# Design review: a minibinder for a DUF2513 protein

The target was a DUF2513 domain-containing protein from Vibrionaceae.

Target sequence: MRNLDVFNCAVVEIFHLCLHNFPVDTDIVTGDLAVKVSEYFEEQDGEDFFYQFLEIEKICTYTLSWLHNEDYIRFNRYSATESRAVLTEKGLNAVNSVPKSIKGEKTFKDIFSGGILKLSQPILTGVVVEFFKQQLGNVS

Starting binder sequence: MSARDARFKAVFFANGLRDYPGEADDDMFDEIEEQAEEDEDFRAIYDAPEFQAMVRRAREARRQ

The predicted pose of the binder on its target:
Amino acid sequence: MRNLDVFNCAVVEIFHLCLHNFPVDTDIVTGDLAVKVSEYFEEQDGEDFFYQFLEIEKICTYTLSWLHNEDYIRFNRYSATESRAVLTEKGLNAVNSVPKSIKGEKTFKDIFSGGILKLSQPILTGVVVEFFKQQLGNVS
Amino acid sequence: MSARDARFKAVFFANGLRDYPGEADDDMFDEIEEQAEEDEDFRAIYDAPEFQAMVRRAREARRQ
């Protein structure tokens, strides 16, 4: 399990949740997010299951903070497990763009609206890489 | 109860103990112990050092 693969899954799922409720902020329960993300990785047993889940949950927590710090979401933690998040103007504009390297007319919003369970892992990785890379191209 | 369900049940108890330690009560601790006695997949997580540390911290938080 690679930490960047966990991050990519978390990004897609967070945007999925935020898009569903936009412009109302949405509750993100970190444990529930980690359960959904964990479905992309080989199931462990015994204590390895527990430590894998703790790692996934940690990365999900920092992914929320990172998206906030990069100005894609406004994010406020109001309990140990619960946060409220909403897309910023930058986030909304970014998800409304069309991926340059993916055939078709689908926006990132259309791709993210199904959540991670609608995407294969190679497609999910490619979409997230293109998403952040394309935002740099938009500035330049 | 499937092995996967038992593991997630243990993890969700762990999350509650970590995140809301002062809200754990004797009934919750009794349920954790009962599940650990009845299900080997739950027991394997229950026995993990980090799980036991969470239980200890939650019991201490109730006495504060």

All structures and binding outcomes here are predictions, with no measurements behind them.

## 1. R7→L

The R7→L mutant was expected to be a much weaker binder than the starting sequence. Binder R7, in helix 1, had formed a salt bridge with target E43 and rested against target D45 and F49. With leucine there, the binder could not be placed reliably, probably because this acidic patch needed a positive partner.

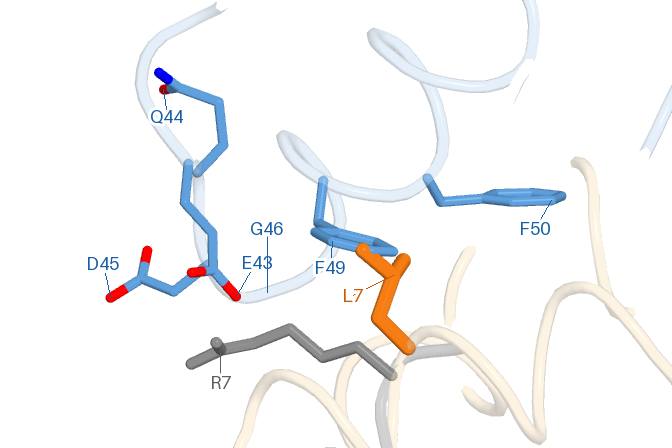
R7→L overlaid on the parent pose near target E43, D45 and F49, with the old side chain gray, the new one orange and target residues blue. These views use one predicted model apiece and draw its polar contacts as dashes; only those that persist from model to model count as bonds in the text.

## 2. D25→S + I45→V

D25→S + I45→V underperformed by a wide margin in silico. Binder D25, in a loop, had made no lasting target contact, while I45 in helix 3 had touched target F50. The mutant had no dependable binding mode. Shortening I45 was the more direct suspect, although the loop change could have affected the fold.

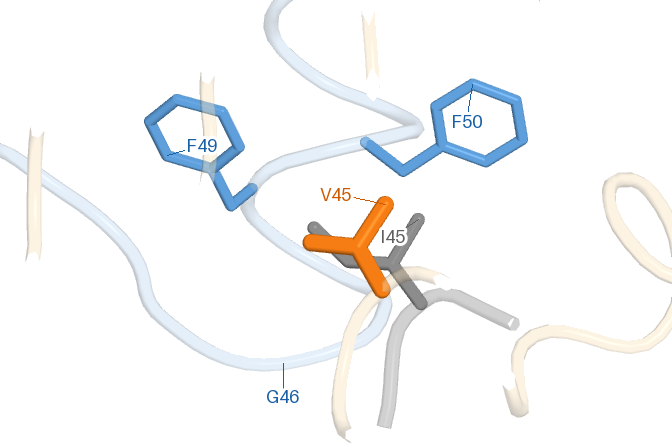
I45→V beside target G46, F49 and F50.

## 3. N15→I

N15→I outperformed the start in silico and became the parent sequence. This helix 1 position exchanged a hydrogen bond to target E57 for packing against target F53, and binder D19 and Y20 lost their contacts with target T81. Covering the aromatic ring with a nonpolar side chain was apparently worth more than the contacts given up.

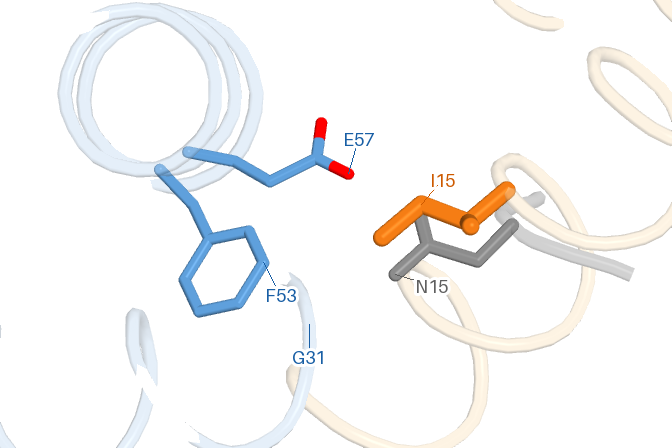
N15→I with target G31, F53 and E57.

## 4. I45→V

On its own, I45→V was expected to give a weaker binder than the parent sequence. Isoleucine had reached both target F49 and F50, whereas valine, one carbon smaller, reached only F50. Binder E50 also lost contact with target Y51. The result suggested that position 45 needed enough length to span both rings.

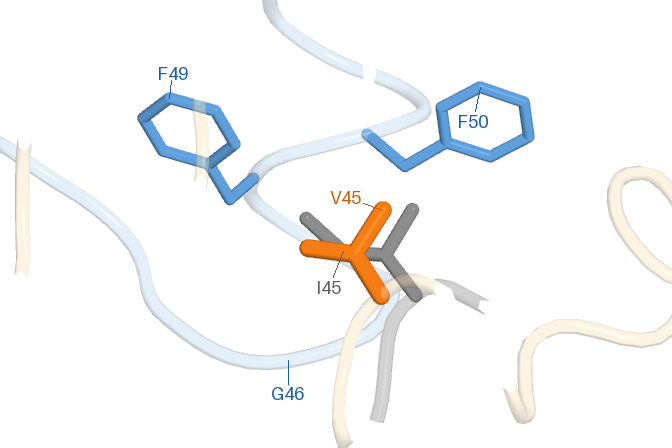
I45→V near target G46, F49 and F50.

## 5. R7→K + F8→V

With R7→K + F8→V, the mutant was expected to be a stronger binder, and both helix 1 changes were carried forward. Binder K7 kept the salt bridge to target E43, added one to target D45 and hydrogen-bonded to the backbone of target Q44. Binder V8 touched only target F49, where phenylalanine had also reached target V35 and F53.

Binder R4 meanwhile left target E39 to lie against target E43 and hydrogen-bond to target S38 and the V35 backbone. Less bulk at position 8 may have let the helix settle into this polar network, but neither change was tested alone.

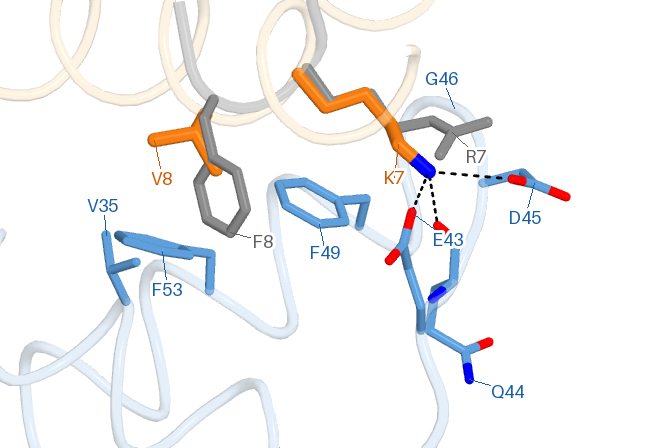
R7→K + F8→V among target V35, E43, Q44, D45, F49 and F53.

## 6. F12→L + I15→L

F12→L + I15→L outperformed the parent sequence in silico and replaced it. In helix 1, L12 kept the contacts with target G31 and V35 but gave up target F53. Binder position 15, which by then lay against target L54 and E57, now met F53 and E57. Binder V8 shifted from target F49 to V35, while binder K7 and A44 gained packing against target E43 and G46, respectively. The two leucines may have shared this surface more comfortably, though their separate contributions were unknown.

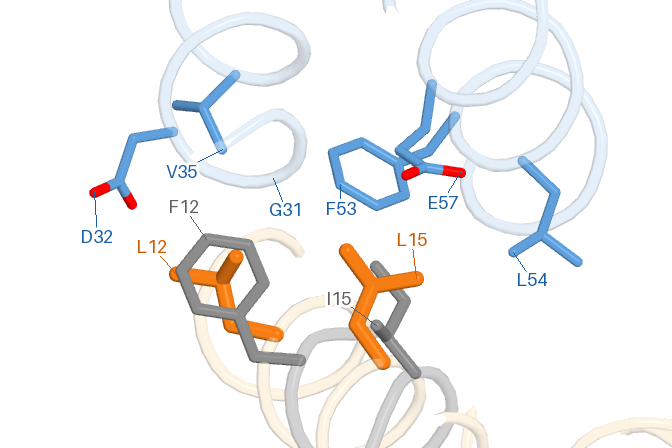
F12→L + I15→L with target G31, V35, F53, L54 and E57.

## 7. R4→Y + I45→Y

A much weaker binder was expected from R4→Y + I45→Y. In the parent sequence, helix 1 residue R4 had a salt bridge to target E43 alongside its hydrogen bonds, and binder I45 lay against target F49 and F50. No reliable complex emerged for the mutant. Lost charge at position 4 or crowding at 45 could each have been responsible.

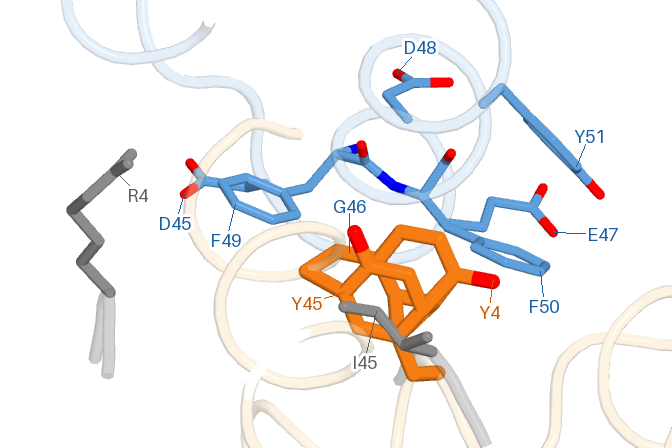
R4→Y + I45→Y overlaid on the parent pose near target D45, G46, F49 and F50.

## 8. L15→N + A48→F

The L15→N + A48→F mutant underperformed severely in silico, and its placement on the target was uncertain. Asparagine removed the leucine that had covered target F53, consistent with the preference seen in mutant 3. Phenylalanine may also have been too large for the binder loop where A48 had sat against target F50.

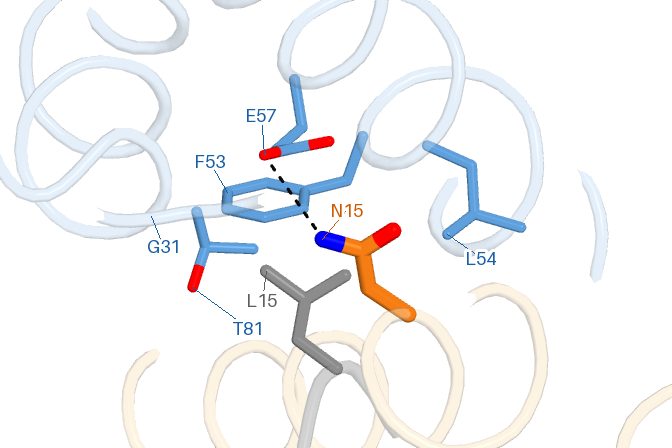
L15→N near target F53, L54 and E57.

## 9. I45→L + F51→I

I45→L + F51→I was expected to be a far weaker binder than the parent sequence. Binder L45 still touched target F49 and F50 and added G46, and binder I51 in helix 4 still met target F50. Elsewhere, binder A48 moved from target F50 to E47, binder A44 left target G46, and binder R4 lost its salt bridge. The new shapes may have disturbed their neighbours despite remaining hydrophobic.

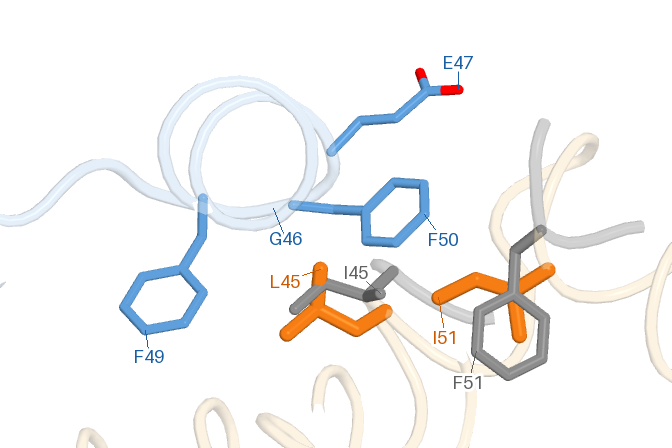
I45→L + F51→I beside target G46, E47, F49 and F50.

## 10. K7→S + R18→F

In silico, K7→S + R18→F greatly underperformed the parent sequence. Binder K7 had paired with target E43 and D45, and R18, further along helix 1, with target E57. Neither replacement could form a salt bridge, which plausibly explained why the mutant found no well-defined position.

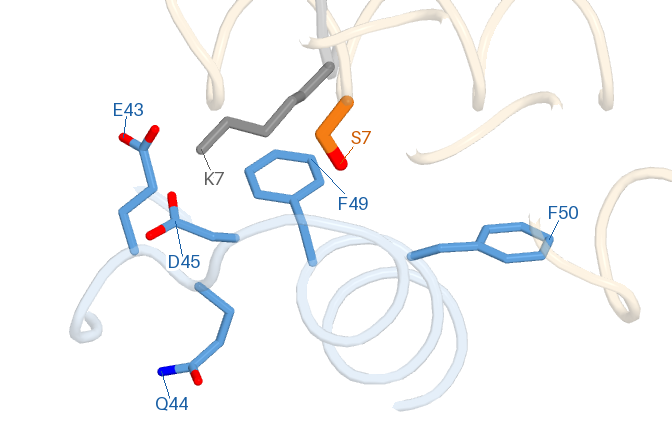
K7→S overlaid on the parent pose near target E43, Q44, D45 and F49.

## 11. K7→Y + R18→H

K7→Y + R18→H was also expected to be a much weaker binder, and its docking was unresolved. Tyrosine is neutral, and histidine is short and mostly uncharged at neutral pH. Their ability to hydrogen-bond seemed a poor substitute for charges facing target E43, D45 and E57.

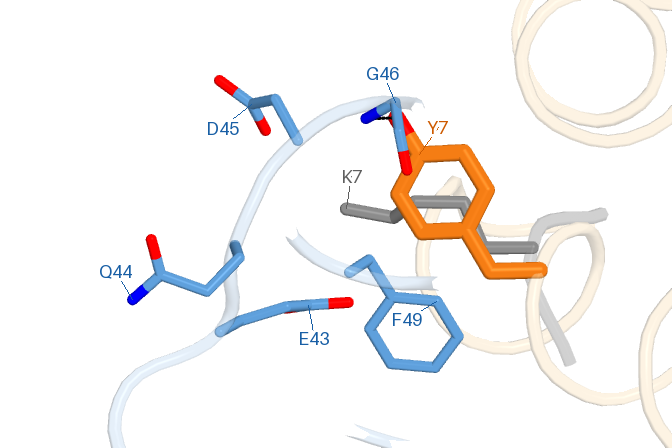
K7→Y with target E43, Q44, D45 and F49.

## 12. R4→I + E50→V

R4→I + E50→V underperformed heavily in silico, giving no trustworthy complex. Isoleucine could not reproduce the polar contacts of binder R4. In helix 4, binder E50 had lain against target F50 and Y51 and hydrogen-bonded to the latter, a bond unavailable to a valine side chain. Either loss could have mattered.

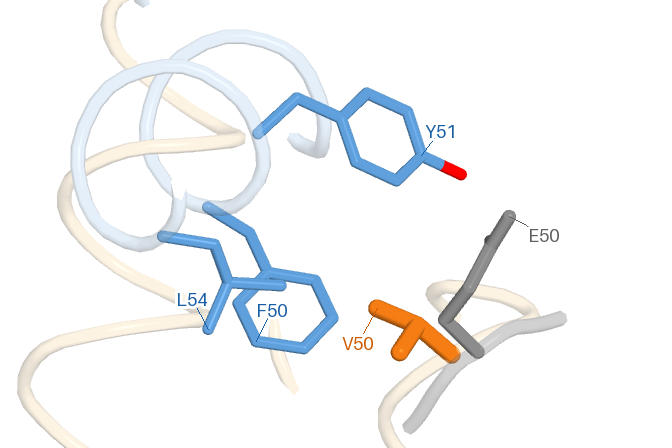
E50→V overlaid on the parent pose near target F50, Y51 and L54.

## 13. V11→T + A14→K

V11→T + A14→K gave a mutant expected to bind far more weakly. In helix 1, V11 had nestled among target F49, F50 and F53, and binder A14 had touched target F50. No convincing arrangement was found, probably because a hydroxyl and a long charged side chain were a poor match for this aromatic cluster.

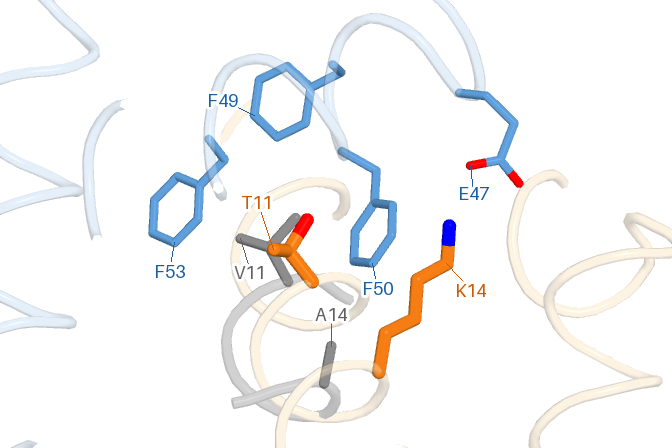
V11→T + A14→K among target E47, F49, F50 and F53.

## 14. R4→V + K7→R

The R4→V + K7→R mutant underperformed the parent sequence in silico. Binder R7 reproduced the contacts of lysine, but V4 made no persistent contact, and binder I45 lost target F49. This pointed to the missing R4 network as the likelier cost, although the paired changes could not establish it.

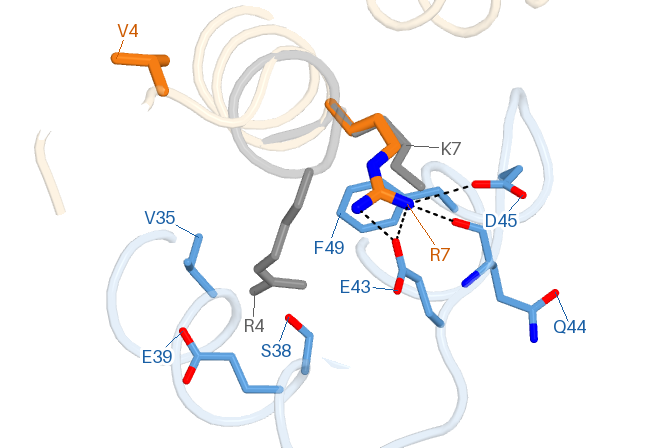
R4→V + K7→R with target V35, S38, E43, D45 and F49.

## 15. R18→T + I45→L

R18→T + I45→L was expected to be a much weaker binder and could not be docked with confidence. Threonine removed the charge that had paired with target E57, while leucine reshaped the side chain facing target F49 and F50. Mutant 9 had kept a defined pose with L45, hinting that the loss of binder R18 contributed here.

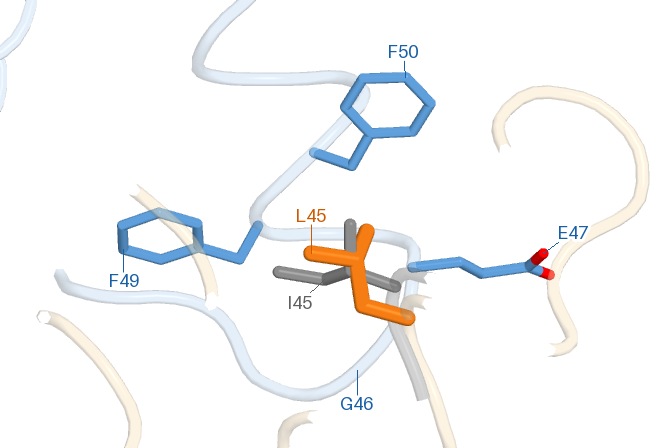
I45→L overlaid on the parent pose near target G46, F49 and F50.

## 16. R4→K + A14→E

R4→K + A14→E underperformed sharply in silico, leaving the binding mode uncertain. Lysine retained the charge but lacked the branched guanidinium group that can engage target V35, S38 and E43 together. Glutamate put a larger, negative side chain beside target F50 on an already acidic surface. Both were plausible costs.

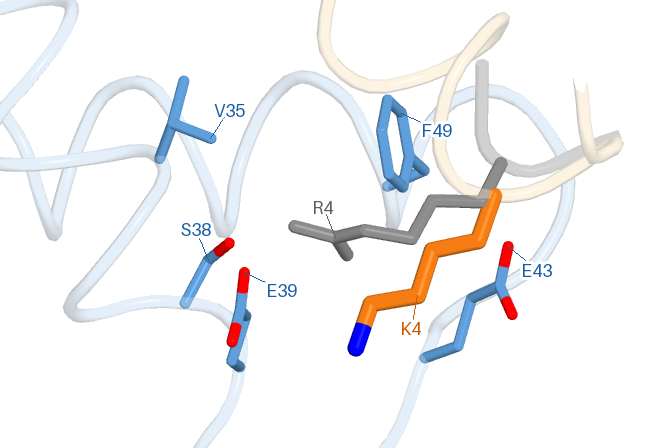
R4→K near target V35, S38, E39 and E43.

## 17. V11→L + A44→N

Much weaker binding was expected for V11→L + A44→N. Binder L11 touched the same aromatic residues as valine, while N44 in helix 3 only grazed target G46 and E47, where alanine had sat against G46. Packing of binder K7 against target E43 and of binder L12 against target V35 disappeared. The added bulk may have eased the helices away, but these modest shifts did not fully explain the drop.

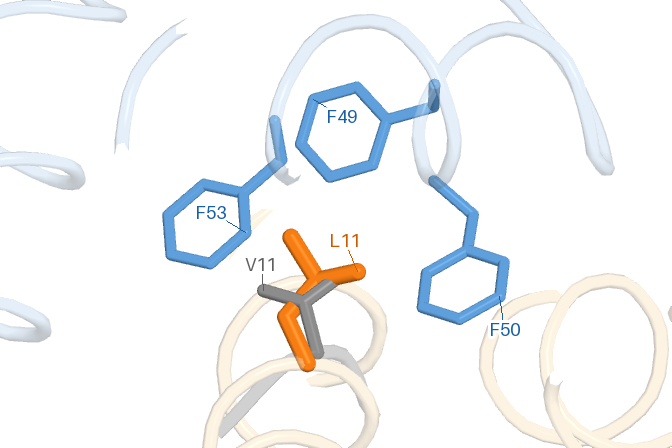
V11→L beside target F49, F50 and F53.

## 18. L15→A + A44→V

L15→A + A44→V underperformed by a large margin in silico. Binder A15 no longer reached target F53 and merely brushed target L54 and E57, while binder V44 stayed against target G46. Binder R4 and K7 lost their hydrogen bonds to the target backbone, and binder D19 came close to the like charge of target E57. Underfilling position 15 was a likely contributor.

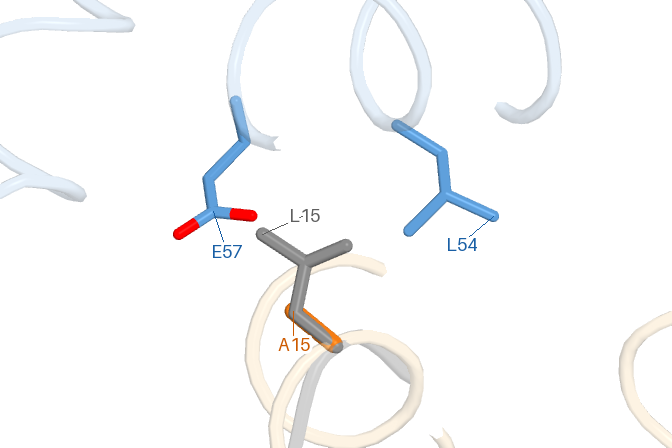
L15→A near target L54 and E57, with the parent overlaid on the mutant pose.

## 19. L15→Y

L15→Y alone was expected to make a far weaker binder. Tyrosine touched target G31, L54 and E57 and hydrogen-bonded to the backbone of target F53, replacing leucine's packing against that residue. Binder R4 lost its salt bridge to target E43, and binder L12 lost target V35. The larger ring seemed to gain local contacts at the expense of the rest of helix 1.

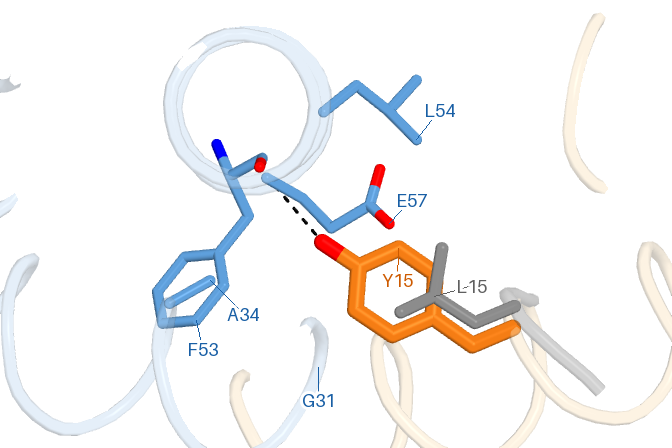
L15→Y among target G31, F53, L54 and E57.

## The resulting design and the target's preferences

Mutant 6 was the best overall and was expected to be a far stronger binder than the start. It carried R7→K + F8→V + F12→L + N15→L, and its interface was predicted with confidence.

Final binder sequence: MSARDAKVKAVLFALGLRDYPGEADDDMFDEIEEQAEEDEDFRAIYDAPEFQAMVRRAREARRQ

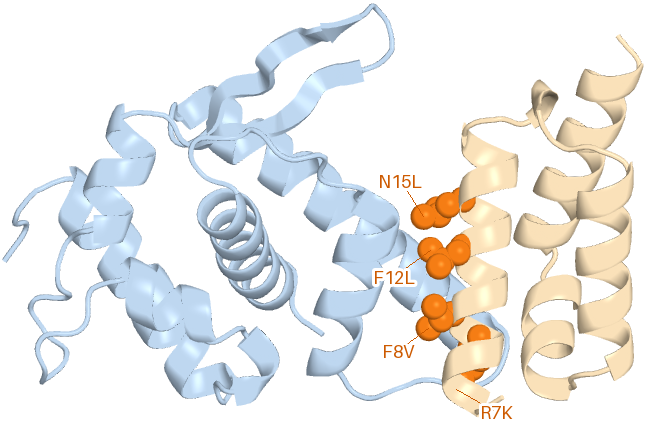
The final complex, with the target pale blue, the binder pale orange and side chains that differ from the start as orange spheres.

The predictions favored a closely fitted nonpolar surface over target F49, F50 and F53. Binder V11 sat at its centre, I45 spanned target F49 and F50, and binder A14, A48, E50, F51 and M54 surrounded target F50, with E50 also hydrogen-bonding to target Y51. Single changes supported isoleucine over valine at binder position 45 and a medium-sized aliphatic residue at 15. Binder V8 and L12 covered target V35 in place of the original phenylalanines, though each arrived with a second change.

Around that core, the predictions favored long, positive side chains on helix 1: R4 for target S38, E43 and the V35 backbone, K7 for target E43 and D45, and R18 for target E57. They argued against removing these charges, adding bulk or polarity at binder positions 11, 14, 44 and 48, reshaping I45 or F51, and putting a tiny, polar or aromatic residue at 15. Apart from positions 7, 15 and 45, these cautions rested entirely on paired changes.